User: The target is a stress-response A/B barrel domain-containing protein from Methylococcaceae.

Target sequence: MKRCYGGLVSLALLGGMGSAWAEPGQVHHVVVAWLKEPGSHSARSRYVEISRGLAKLPGVVSYSVGAAVPSPHALADDSYDVAVAAVFKDKKALEDYNANPAHRKAVDDMRPLVQKLVVYDFVE

Starting minibinder: MSAKLKKEIEDAENELLFLYADRAQEIASIKYLKAKEEDDEEKQEQIAFFKQYLINTKQDIADKEAELRELRAQ

The predicted pose of the binder on its target:
Amino acid sequence: MKRCYGGLVSLALLGGMGSAWAEPGQVHHVVVAWLKEPGSHSARSRYVEISRGLAKLPGVVSYSVGAAVPSPHALADDSYDVAVAAVFKDKKALEDYNANPAHRKAVDDMRPLVQKLVVYDFVE
Amino acid sequence: MSAKLKKEIEDAENELLFLYADRAQEIASIKYLKAKEEDDEEKQEQIAFFKQYLINTKQDIADKEAELRELRAQ
């Protein structure tokens, strides 16, 4: 090894360093929504209903949707109404999901309910 | 700046975020549909639908950006 066997292996047995992340890795898609009617049970239920239709689209590995958990914790943002946490096999699966015409229909049906969205995508 | 004007600016800025997301999604949807092997009437109708959406969204962006410039000039 060109000085290099030590490079990787010198700390190589740091356990899962090489194994903790696959490429391509699963992609987590998080959507946080503030509704035009904050705190409305009916608006949230409608958003959740439409979201559960999205859970059935191709490429979705897992899909969760629910309300904010009230929290006194200073770092816990509980100002939103509803959040989605979805997992995709890879970035391509997420891109195809976003581009699917059925996804656009859901977005159009949700839009009248929504004041603000924030999206976080991250790779495992 | 007045509270009313500040809110109008914030509302316009927020609407632009949705419009920018729609534009990107419409472009992606057209590409996605064109890549499908099927070549039937439904696919062609969906492509035409998103092409019209894209035209409309581009106009809405231009209009909202002009509105935002006027609001910020006050």
């Amino acid at each position: 090894m060109k000085r290099c066997y030590g490079g990787l292996v010198s700390l190589a047995l740091l356990g899962g360093m090489g194994s903790a992340w696959a490429e391509p890795g699963q992609v987590h898609h998080v959507v946080v929504a503030w509704l035009k009617e904050p705190g409305s049970h009916s608006a949230r239920s409608r958003y959740v209903e439409i979201s559960r239709g999205l859970a059935k689209l191709p490429g979705v590995v897992s899909y969760s949707v629910g309300a904010a958990v009230p929290s006194p914790h200073a770092l816990a943002d509980d100002s939103y109404d509803v959040a989605v946490a979805a997992v995709f096999k890879d970035k391509k699966a997420l891109e195809d999901y976003n581009a699917n015409p059925a996804h656009r229909k859901a977005v159009d049906d949700m839009r009248p309910l929504v004041q603000k969205l924030v999206v976080y995508d991250f790779v495992e | 700046m007045s509270a009313k004007l500040k809110k109008e600016i914030e509302d316009a800025e927020n609407e632009l975020l949705f419009l920018y997301a729609d534009r990107a999604q419409e472009i992606a949807s057209i590409k996605y549909l064109k890549a499908k092997e099927e070549d039937d009437e439904e696919k062609q109708e969906q492509i035409a639908f998103f092409k019209q959406y894209l035209i409309n969204t581009k106009q809405d962006i231009a209009d909202k950006e002009a509105e935002l410039r006027e609001l910020r000039a006050q």

Expert: All structures and binding outcomes here are computed predictions, not experimental measurements.

User: What does Glu15→Tyr do in the binder's first helix?

Expert: Glu15 forms a salt bridge with target Arg111. With tyrosine there, predicted binding is improved, and this variant becomes the running best. Tyr15 has no stable partner, but the binder shifts. Its Asp22 gains a salt bridge with target Arg104, and its Tyr32 leaves target Asn100 and Pro101 for Glu95. Binder Ser29 trades a hydrogen bond to target Ala99 for packing against it. The benefit probably comes from this repositioning.

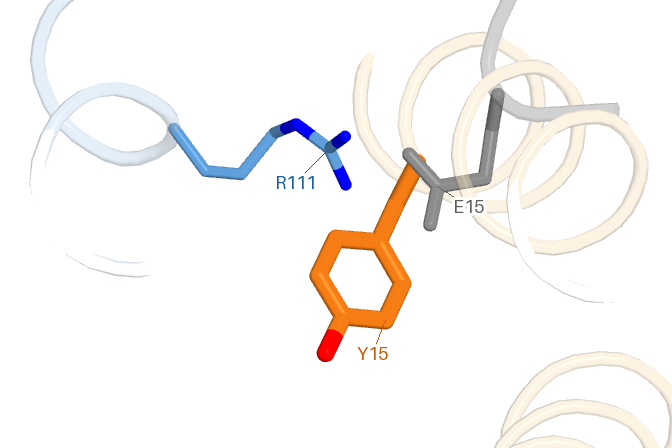
Glu15→Tyr beside target Arg111, with the old side chain gray, the new one orange and target residues blue. Here and below, any dashes link polar atoms that lie close in one sampled model; a bond that most other predictions lack is treated as absent in the text.

User: What about Phe18→Glu + Asp22→Ser + Leu33→Thr?

Expert: Along the first helix, Phe18 rests against target Arg111, Val114, Gln115 and Leu117, Asp22 pairs with target Arg104 and Arg111, and Leu33 touches target Ala99. Predicted binding is greatly reduced, and the model cannot place the binder reliably. Losing both hydrophobic packing and charge pairing may be responsible, though the effects cannot be separated.

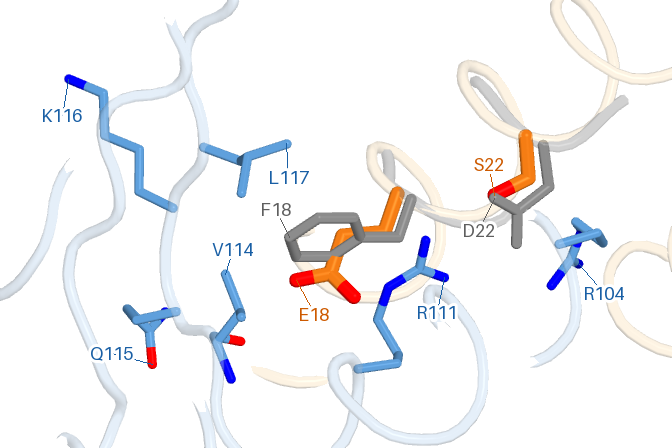
Phe18→Glu + Asp22→Ser overlaid on the earlier pose, near target Arg104, Arg111 and Val114 to Leu117.

User: How does Phe18→Val + Asp22→Trp + Glu38→Lys fare?

Expert: Phe18 covers the target patch around Leu117, Asp22 bridges the two target arginines, and Glu38, in the binder's loop, grazes target Lys92. This variant is much less likely to bind, by the model. In a shifted pose, Val18 meets target Lys116 and Leu117, Trp22 meets target Val107, Arg111 and Leu117, and Lys38 has no lasting contact. The new packing apparently cannot replace the phenyl ring and salt bridges.

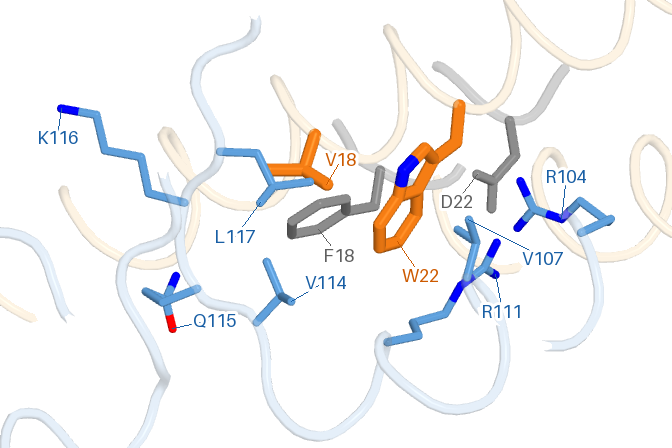
Phe18→Val + Asp22→Trp with target Arg104, Val107, Arg111 and Val114 to Leu117.

User: What happens with Tyr53→Ala?

Expert: Tyr53, on the second helix, lies against target Arg104 and hydrogen-bonds to target Asp108. Predicted binding is sharply reduced, with no dependable pose. Alanine has neither the ring nor the hydroxyl, which suggests that this version of the binder relies on one or both.

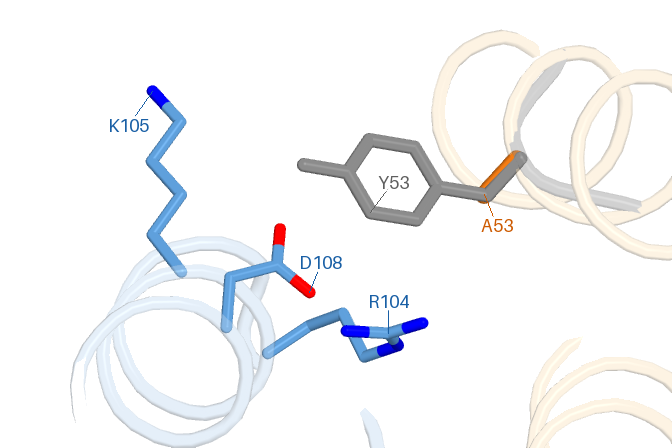
Tyr53→Ala overlaid on the earlier pose, near target Arg104, Lys105 and Asp108.

User: And Phe49→Lys?

Expert: Phe49, also on the second helix, packs against target Pro101, Arg104 and Lys105. By the model, the lysine variant is far less likely to bind. Lys49 holds no contact, and the binder moves, losing the salt bridge from its Asp22 to target Arg104. A positive charge is probably a poor replacement for a ring beside two basic residues.

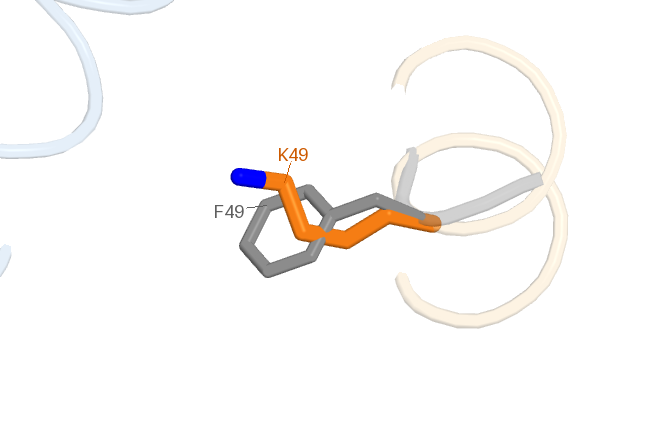
Phe49→Lys, with the old binder overlaid on the new pose and no target residue drawn.

User: What does Asp22→Trp do alone?

Expert: Asp22 forms salt bridges with target Arg104 and Arg111. Predicted binding is greatly reduced, and the binder's placement becomes uncertain. A bulky, neutral indole cannot pair with arginine as a carboxylate does, so the likely cause is lost charge, added size or both.

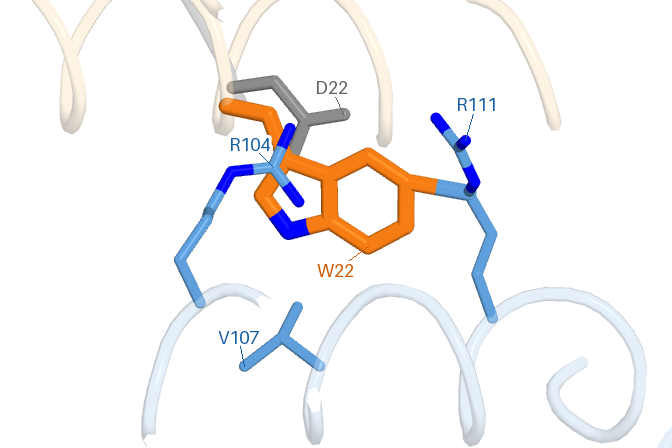
Asp22→Trp with target Arg104, Val107 and Arg111.

User: How about Phe49→Tyr?

Expert: Phe49 sits against target Pro101, Arg104 and Lys105. Adding a hydroxyl leaves the design much less likely to bind, by the model, and no reliable pose emerges. Since lysine also fares poorly, the site may need a wholly nonpolar ring, with little room for a polar tip.

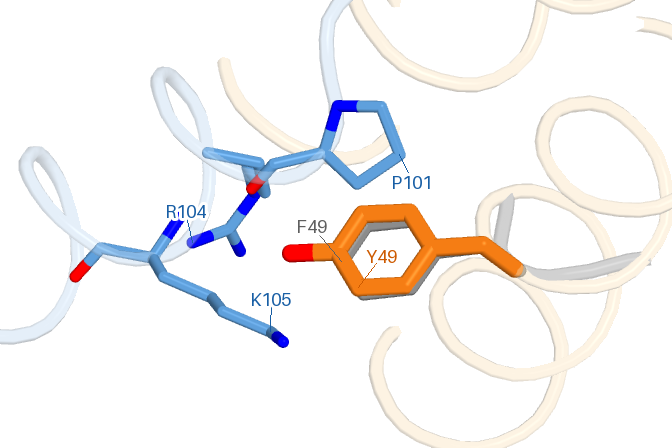
Phe49→Tyr overlaid on the earlier pose, near target Pro101, Arg104 and Lys105.

User: What comes of Phe18→Tyr + Asp22→Thr + Glu26→Gln?

Expert: Phe18 packs between target Arg111 and Leu117. Asp22 and Glu26 both pair with target Arg104, and Asp22 also reaches Arg111. Predicted binding is strongly reduced, leaving no trustworthy contacts to read. Neutralizing two acids that face arginines is a plausible cause, but the altered ring may contribute.

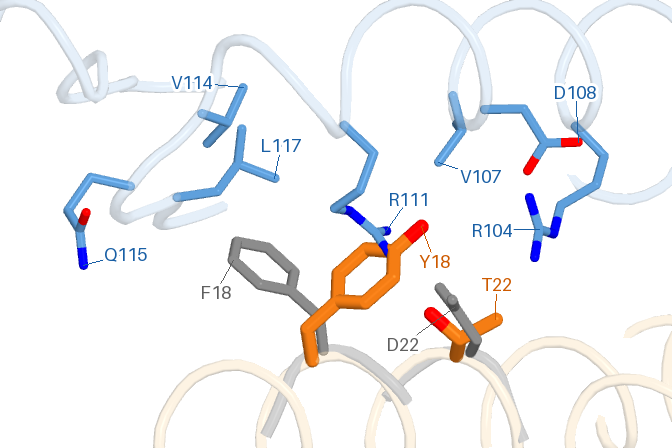
Phe18→Tyr + Asp22→Thr overlaid on the earlier pose, near target residues including Arg104, Arg111 and Leu117.

User: And Phe18→Gln + Tyr32→His + Tyr53→Trp?

Expert: Phe18 covers the target's Leu117 patch, and Tyr53 contacts target Arg104 and Asp108. Tyr32 lies across target Glu95, Asp96 and Ala99, hydrogen-bonding to Asp96 and the backbone of target Lys92. The model finds this variant far less likely to bind and cannot settle on a pose. Three aromatic contacts change together, so no single substitution can be blamed.

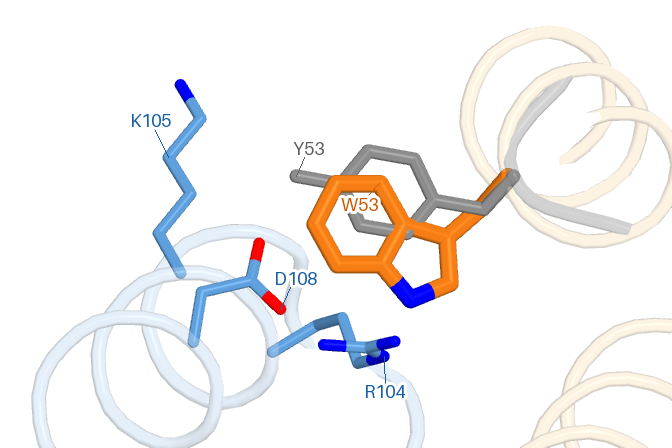
Tyr53→Trp overlaid on the earlier pose, near target Arg104, Lys105 and Asp108.

User: What about Asp22→Glu + Tyr32→Val + Glu38→Gln + Phe49→Tyr?

Expert: On the target, Asp22 pairs with Arg104 and Arg111, Tyr32 bonds to Lys92 and Asp96, Glu38 brushes Lys92, and Phe49 covers the Pro101 area. Predicted binding is greatly reduced, with no clear docking position. Phe49→Tyr is damaging alone and could suffice, while valine cannot make Tyr32's hydrogen bonds. Whether glutamate suits position 22 stays open.

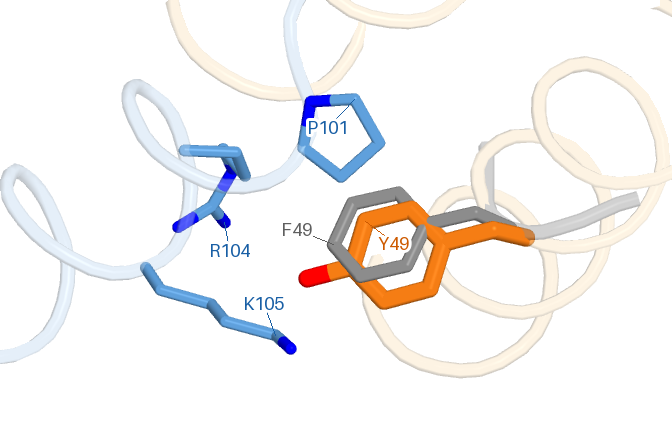
Phe49→Tyr superimposed on the earlier pose, beside target Pro101, Arg104 and Lys105.

User: What does Phe18→Tyr do alone?

Expert: Phe18 contacts target Arg111, Val114, Gln115 and Leu117. This variant is much less likely to bind, by the model, and its pose is unresolved. The only addition is a hydroxyl, which may crowd the patch or be buried without a hydrogen-bond partner.

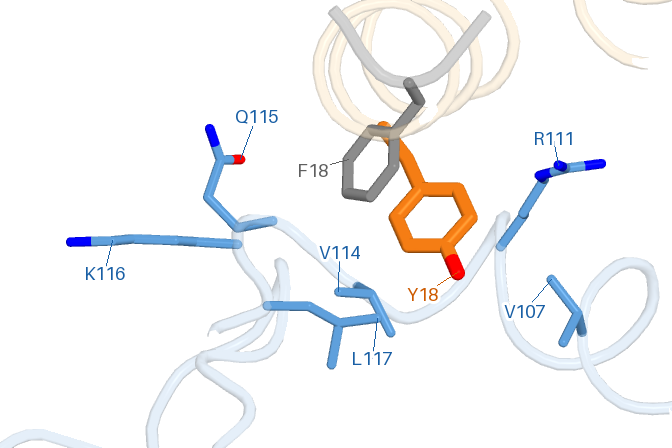
Phe18→Tyr with target Val107, Arg111 and Val114 to Leu117.

User: How does Glu26→Asp + Ser29→Asn + Gln46→Ala fare?

Expert: Glu26 pairs with target Arg104, Ser29 touches target Ala99, and Gln46, on the second helix, touches target Pro101. Predicted binding is improved, and all three substitutions join Tyr15 in the running best. Each new residue keeps the old contact. Asn29 adds a hydrogen bond to the backbone of target Asn98, and binder Asp22 now packs against Arg104 as well. Asparagine's longer reach may help, as may a closer fit from the two shorter side chains, but neither effect is isolated.

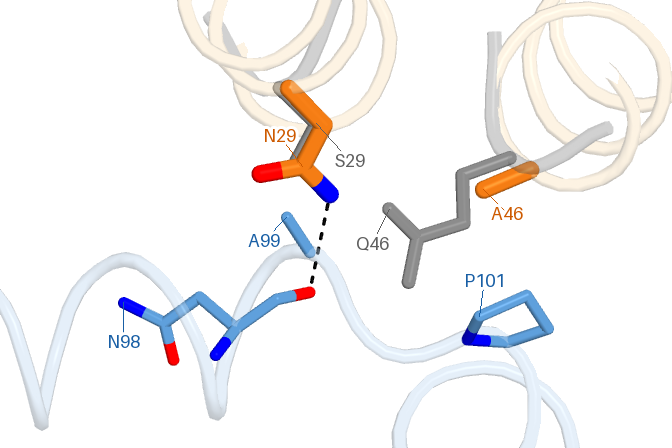
Ser29→Asn + Gln46→Ala with target Asn98, Ala99 and Pro101.

User: And Glu8→Gln?

Expert: Glu8, early in the first helix, has no persistent contact with the target. Predicted binding is essentially unchanged, so the running best keeps Glu8. Gln8 finds no partner either, suggesting that this charge matters little.

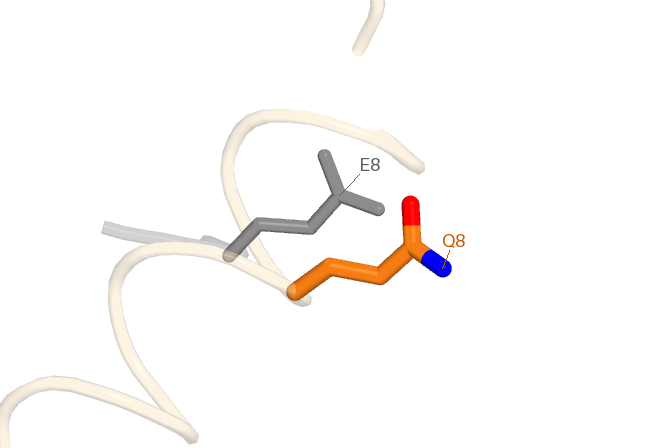
Glu8→Gln, with no target residue near enough to draw.

User: What happens with Asn14→Tyr + Phe18→Val + Asn29→Ser?

Expert: Asn14 and Asn29 hydrogen-bond to the target backbone at Gln115 and Asn98, respectively, while Phe18 spans target Arg111 and Val114 to Leu117. Predicted binding is sharply reduced. The binder shifts, with Tyr14 lying against target Lys116 and bonding to the backbone of Leu117. Val18 reaches only Arg111, Ser29 keeps only target Ala99, and binder Asp22 loses target Arg104. Poorer coverage at position 18 is a likely contributor.

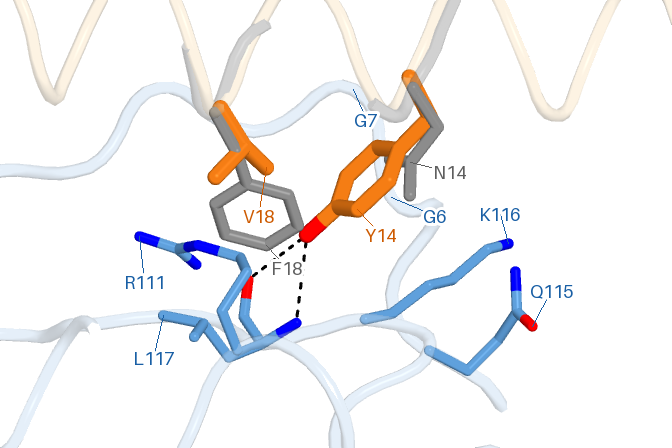
Asn14→Tyr + Phe18→Val, with the old binder overlaid on the new pose, near target residues including Arg111 and Gln115 to Leu117.

User: What about Lys6→Arg + Glu10→Asp + Tyr53→Ala + Lys64→Glu?

Expert: Of these, only Tyr53 steadily touches the target, at Arg104 and Asp108. The variant is more likely to bind, by the model, and becomes the running best with all four substitutions. Ala53 just skims Arg104, the other three stay free of stable contacts, and binder Tyr15 now packs against target Arg111.

The contacts do not explain why Tyr53→Ala is so costly in the earlier design yet acceptable here. The substitutions at 26, 29 and 46 may make the tyrosine dispensable, or Lys64→Glu may improve long-range attraction to this largely basic site.

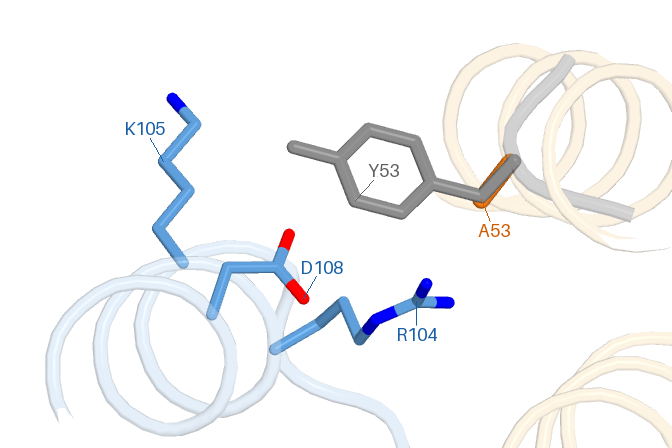
Tyr53→Ala with target Arg104, Lys105 and Asp108.

User: How about Asp26→His?

Expert: Asp26 forms a salt bridge with target Arg104. Predicted binding is about the same, and the running best keeps aspartate. His26 packs against Arg104 instead. Binder Tyr15 loses target Arg111 and binder Thr57 loses a hydrogen bond to Arg104, but binder Asp22 is no longer close to the like charge of target Asp108. These changes may offset one another.

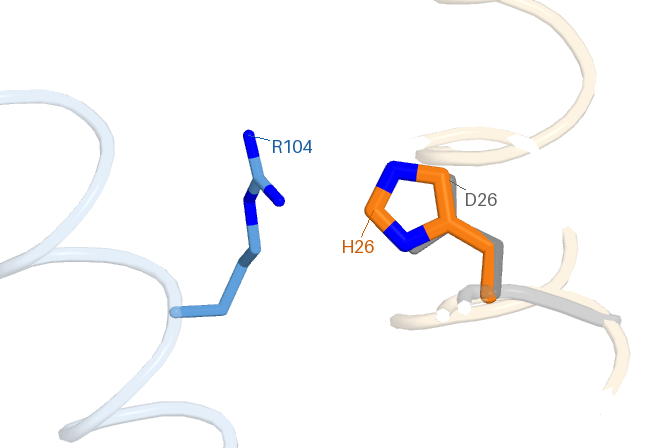
Asp26→His beside target Arg104, with the old binder overlaid on the new pose.

User: And Ala21→Asn + Asp26→Thr + Ala46→Trp?

Expert: Ala21 has no regular target partner, Asp26 pairs with target Arg104, and Ala46 sits against target Pro101. Predicted binding is greatly reduced, without a credible pose. Because position 26 tolerates histidine, losing its charge seems an insufficient explanation. Tryptophan crowding Pro101 is plausible, though not tested alone.

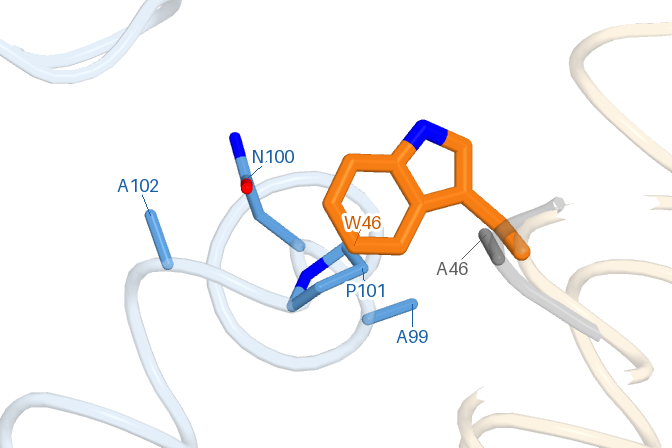
Ala46→Trp overlaid on the earlier pose, near target Ala99, Asn100, Pro101 and Ala102.

User: What does Ala53→Met do?

Expert: Ala53 makes only glancing contact with target Arg104. The variant is about as likely to bind, by the model, so alanine stays. Met53 does pack against Arg104, which suggests that extra packing here adds little in this design.

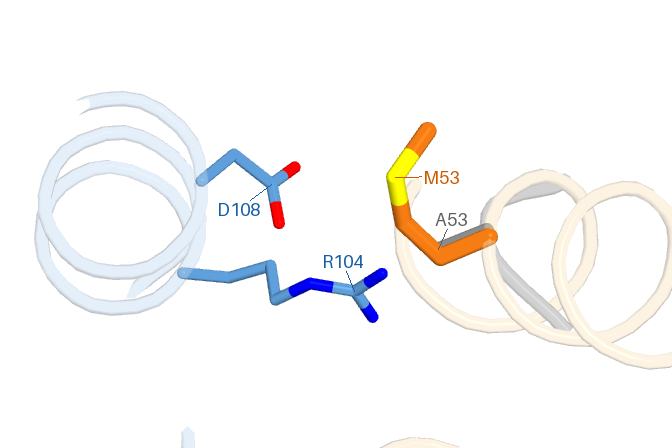
Ala53→Met with target Arg104 and Asp108.

User: What comes of Phe18→Tyr + Asp22→Tyr + Tyr32→Phe + Phe50→Ala?

Expert: On the target, Phe18 covers the Leu117 patch, Asp22 pairs with both arginines, Tyr32 bonds to Lys92 and Asp96, and Phe50 lies over Ala99, Asn100, Pro101 and Arg104. Predicted binding is strongly reduced, and no pose can be trusted. Phe18→Tyr is harmful alone, and removing a carboxylate, a bonding hydroxyl and a packing ring probably adds to the cost.

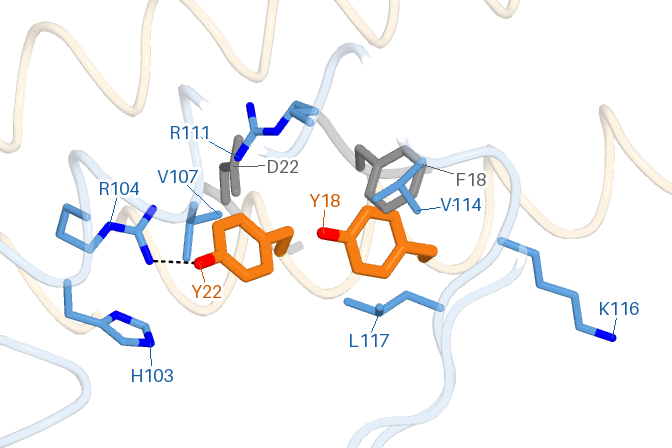
Phe18→Tyr + Asp22→Tyr with target residues including Arg104, Val107, Arg111 and Leu117.

User: Which design is best overall?

Expert: It carries Lys6→Arg + Glu10→Asp + Glu15→Tyr + Glu26→Asp + Ser29→Asn + Gln46→Ala + Tyr53→Ala + Lys64→Glu. By the model, it is far more likely to bind than the starting design, and its interface is predicted with confidence.

Its sequence: MSAKLRKEIDDAENYLLFLYADRAQDIANIKYLKAKEEDDEEKQEAIAFFKQALINTKQDIADEEAELRELRAQ

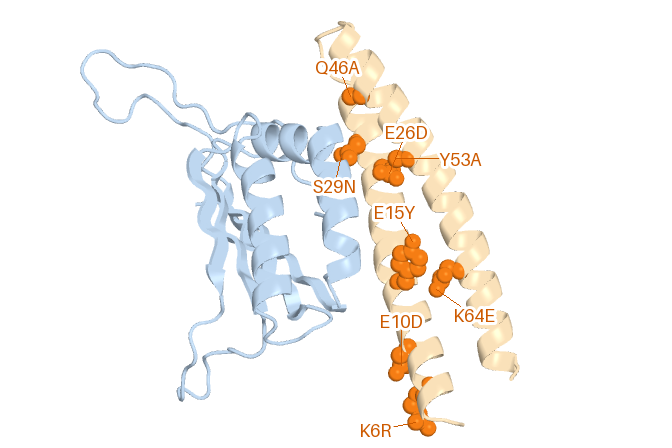
The final complex, with the target pale blue, the binder pale orange and side chains that differ from the start as orange spheres.

User: What does this target want from a binder?

Expert: The predictions favor nonpolar rings and an acid arranged around target Arg104 and Arg111. Single substitutions give the clearest support to binder Phe18 on the target's Val114 to Leu117 stretch, Asp22 between the arginines, and Phe49 against target Pro101, Arg104 and Lys105.

With less direct evidence, they favor binder Phe50 and a small residue at 46 beside target Pro101, Tyr32 bonding to target Lys92 and Asp96, and asparagines at 14 and 29 reaching the target backbone. Tyrosine is preferred over glutamate at 15. Position 26 accepts aspartate or histidine, while 53 accepts alanine or methionine in the final design, although an earlier one depends on its tyrosine.

The predictions argue against even an added hydroxyl at 18 or 49, a positive charge at 49, a bulky neutral residue at 22 and, more tentatively, a large side chain at 46.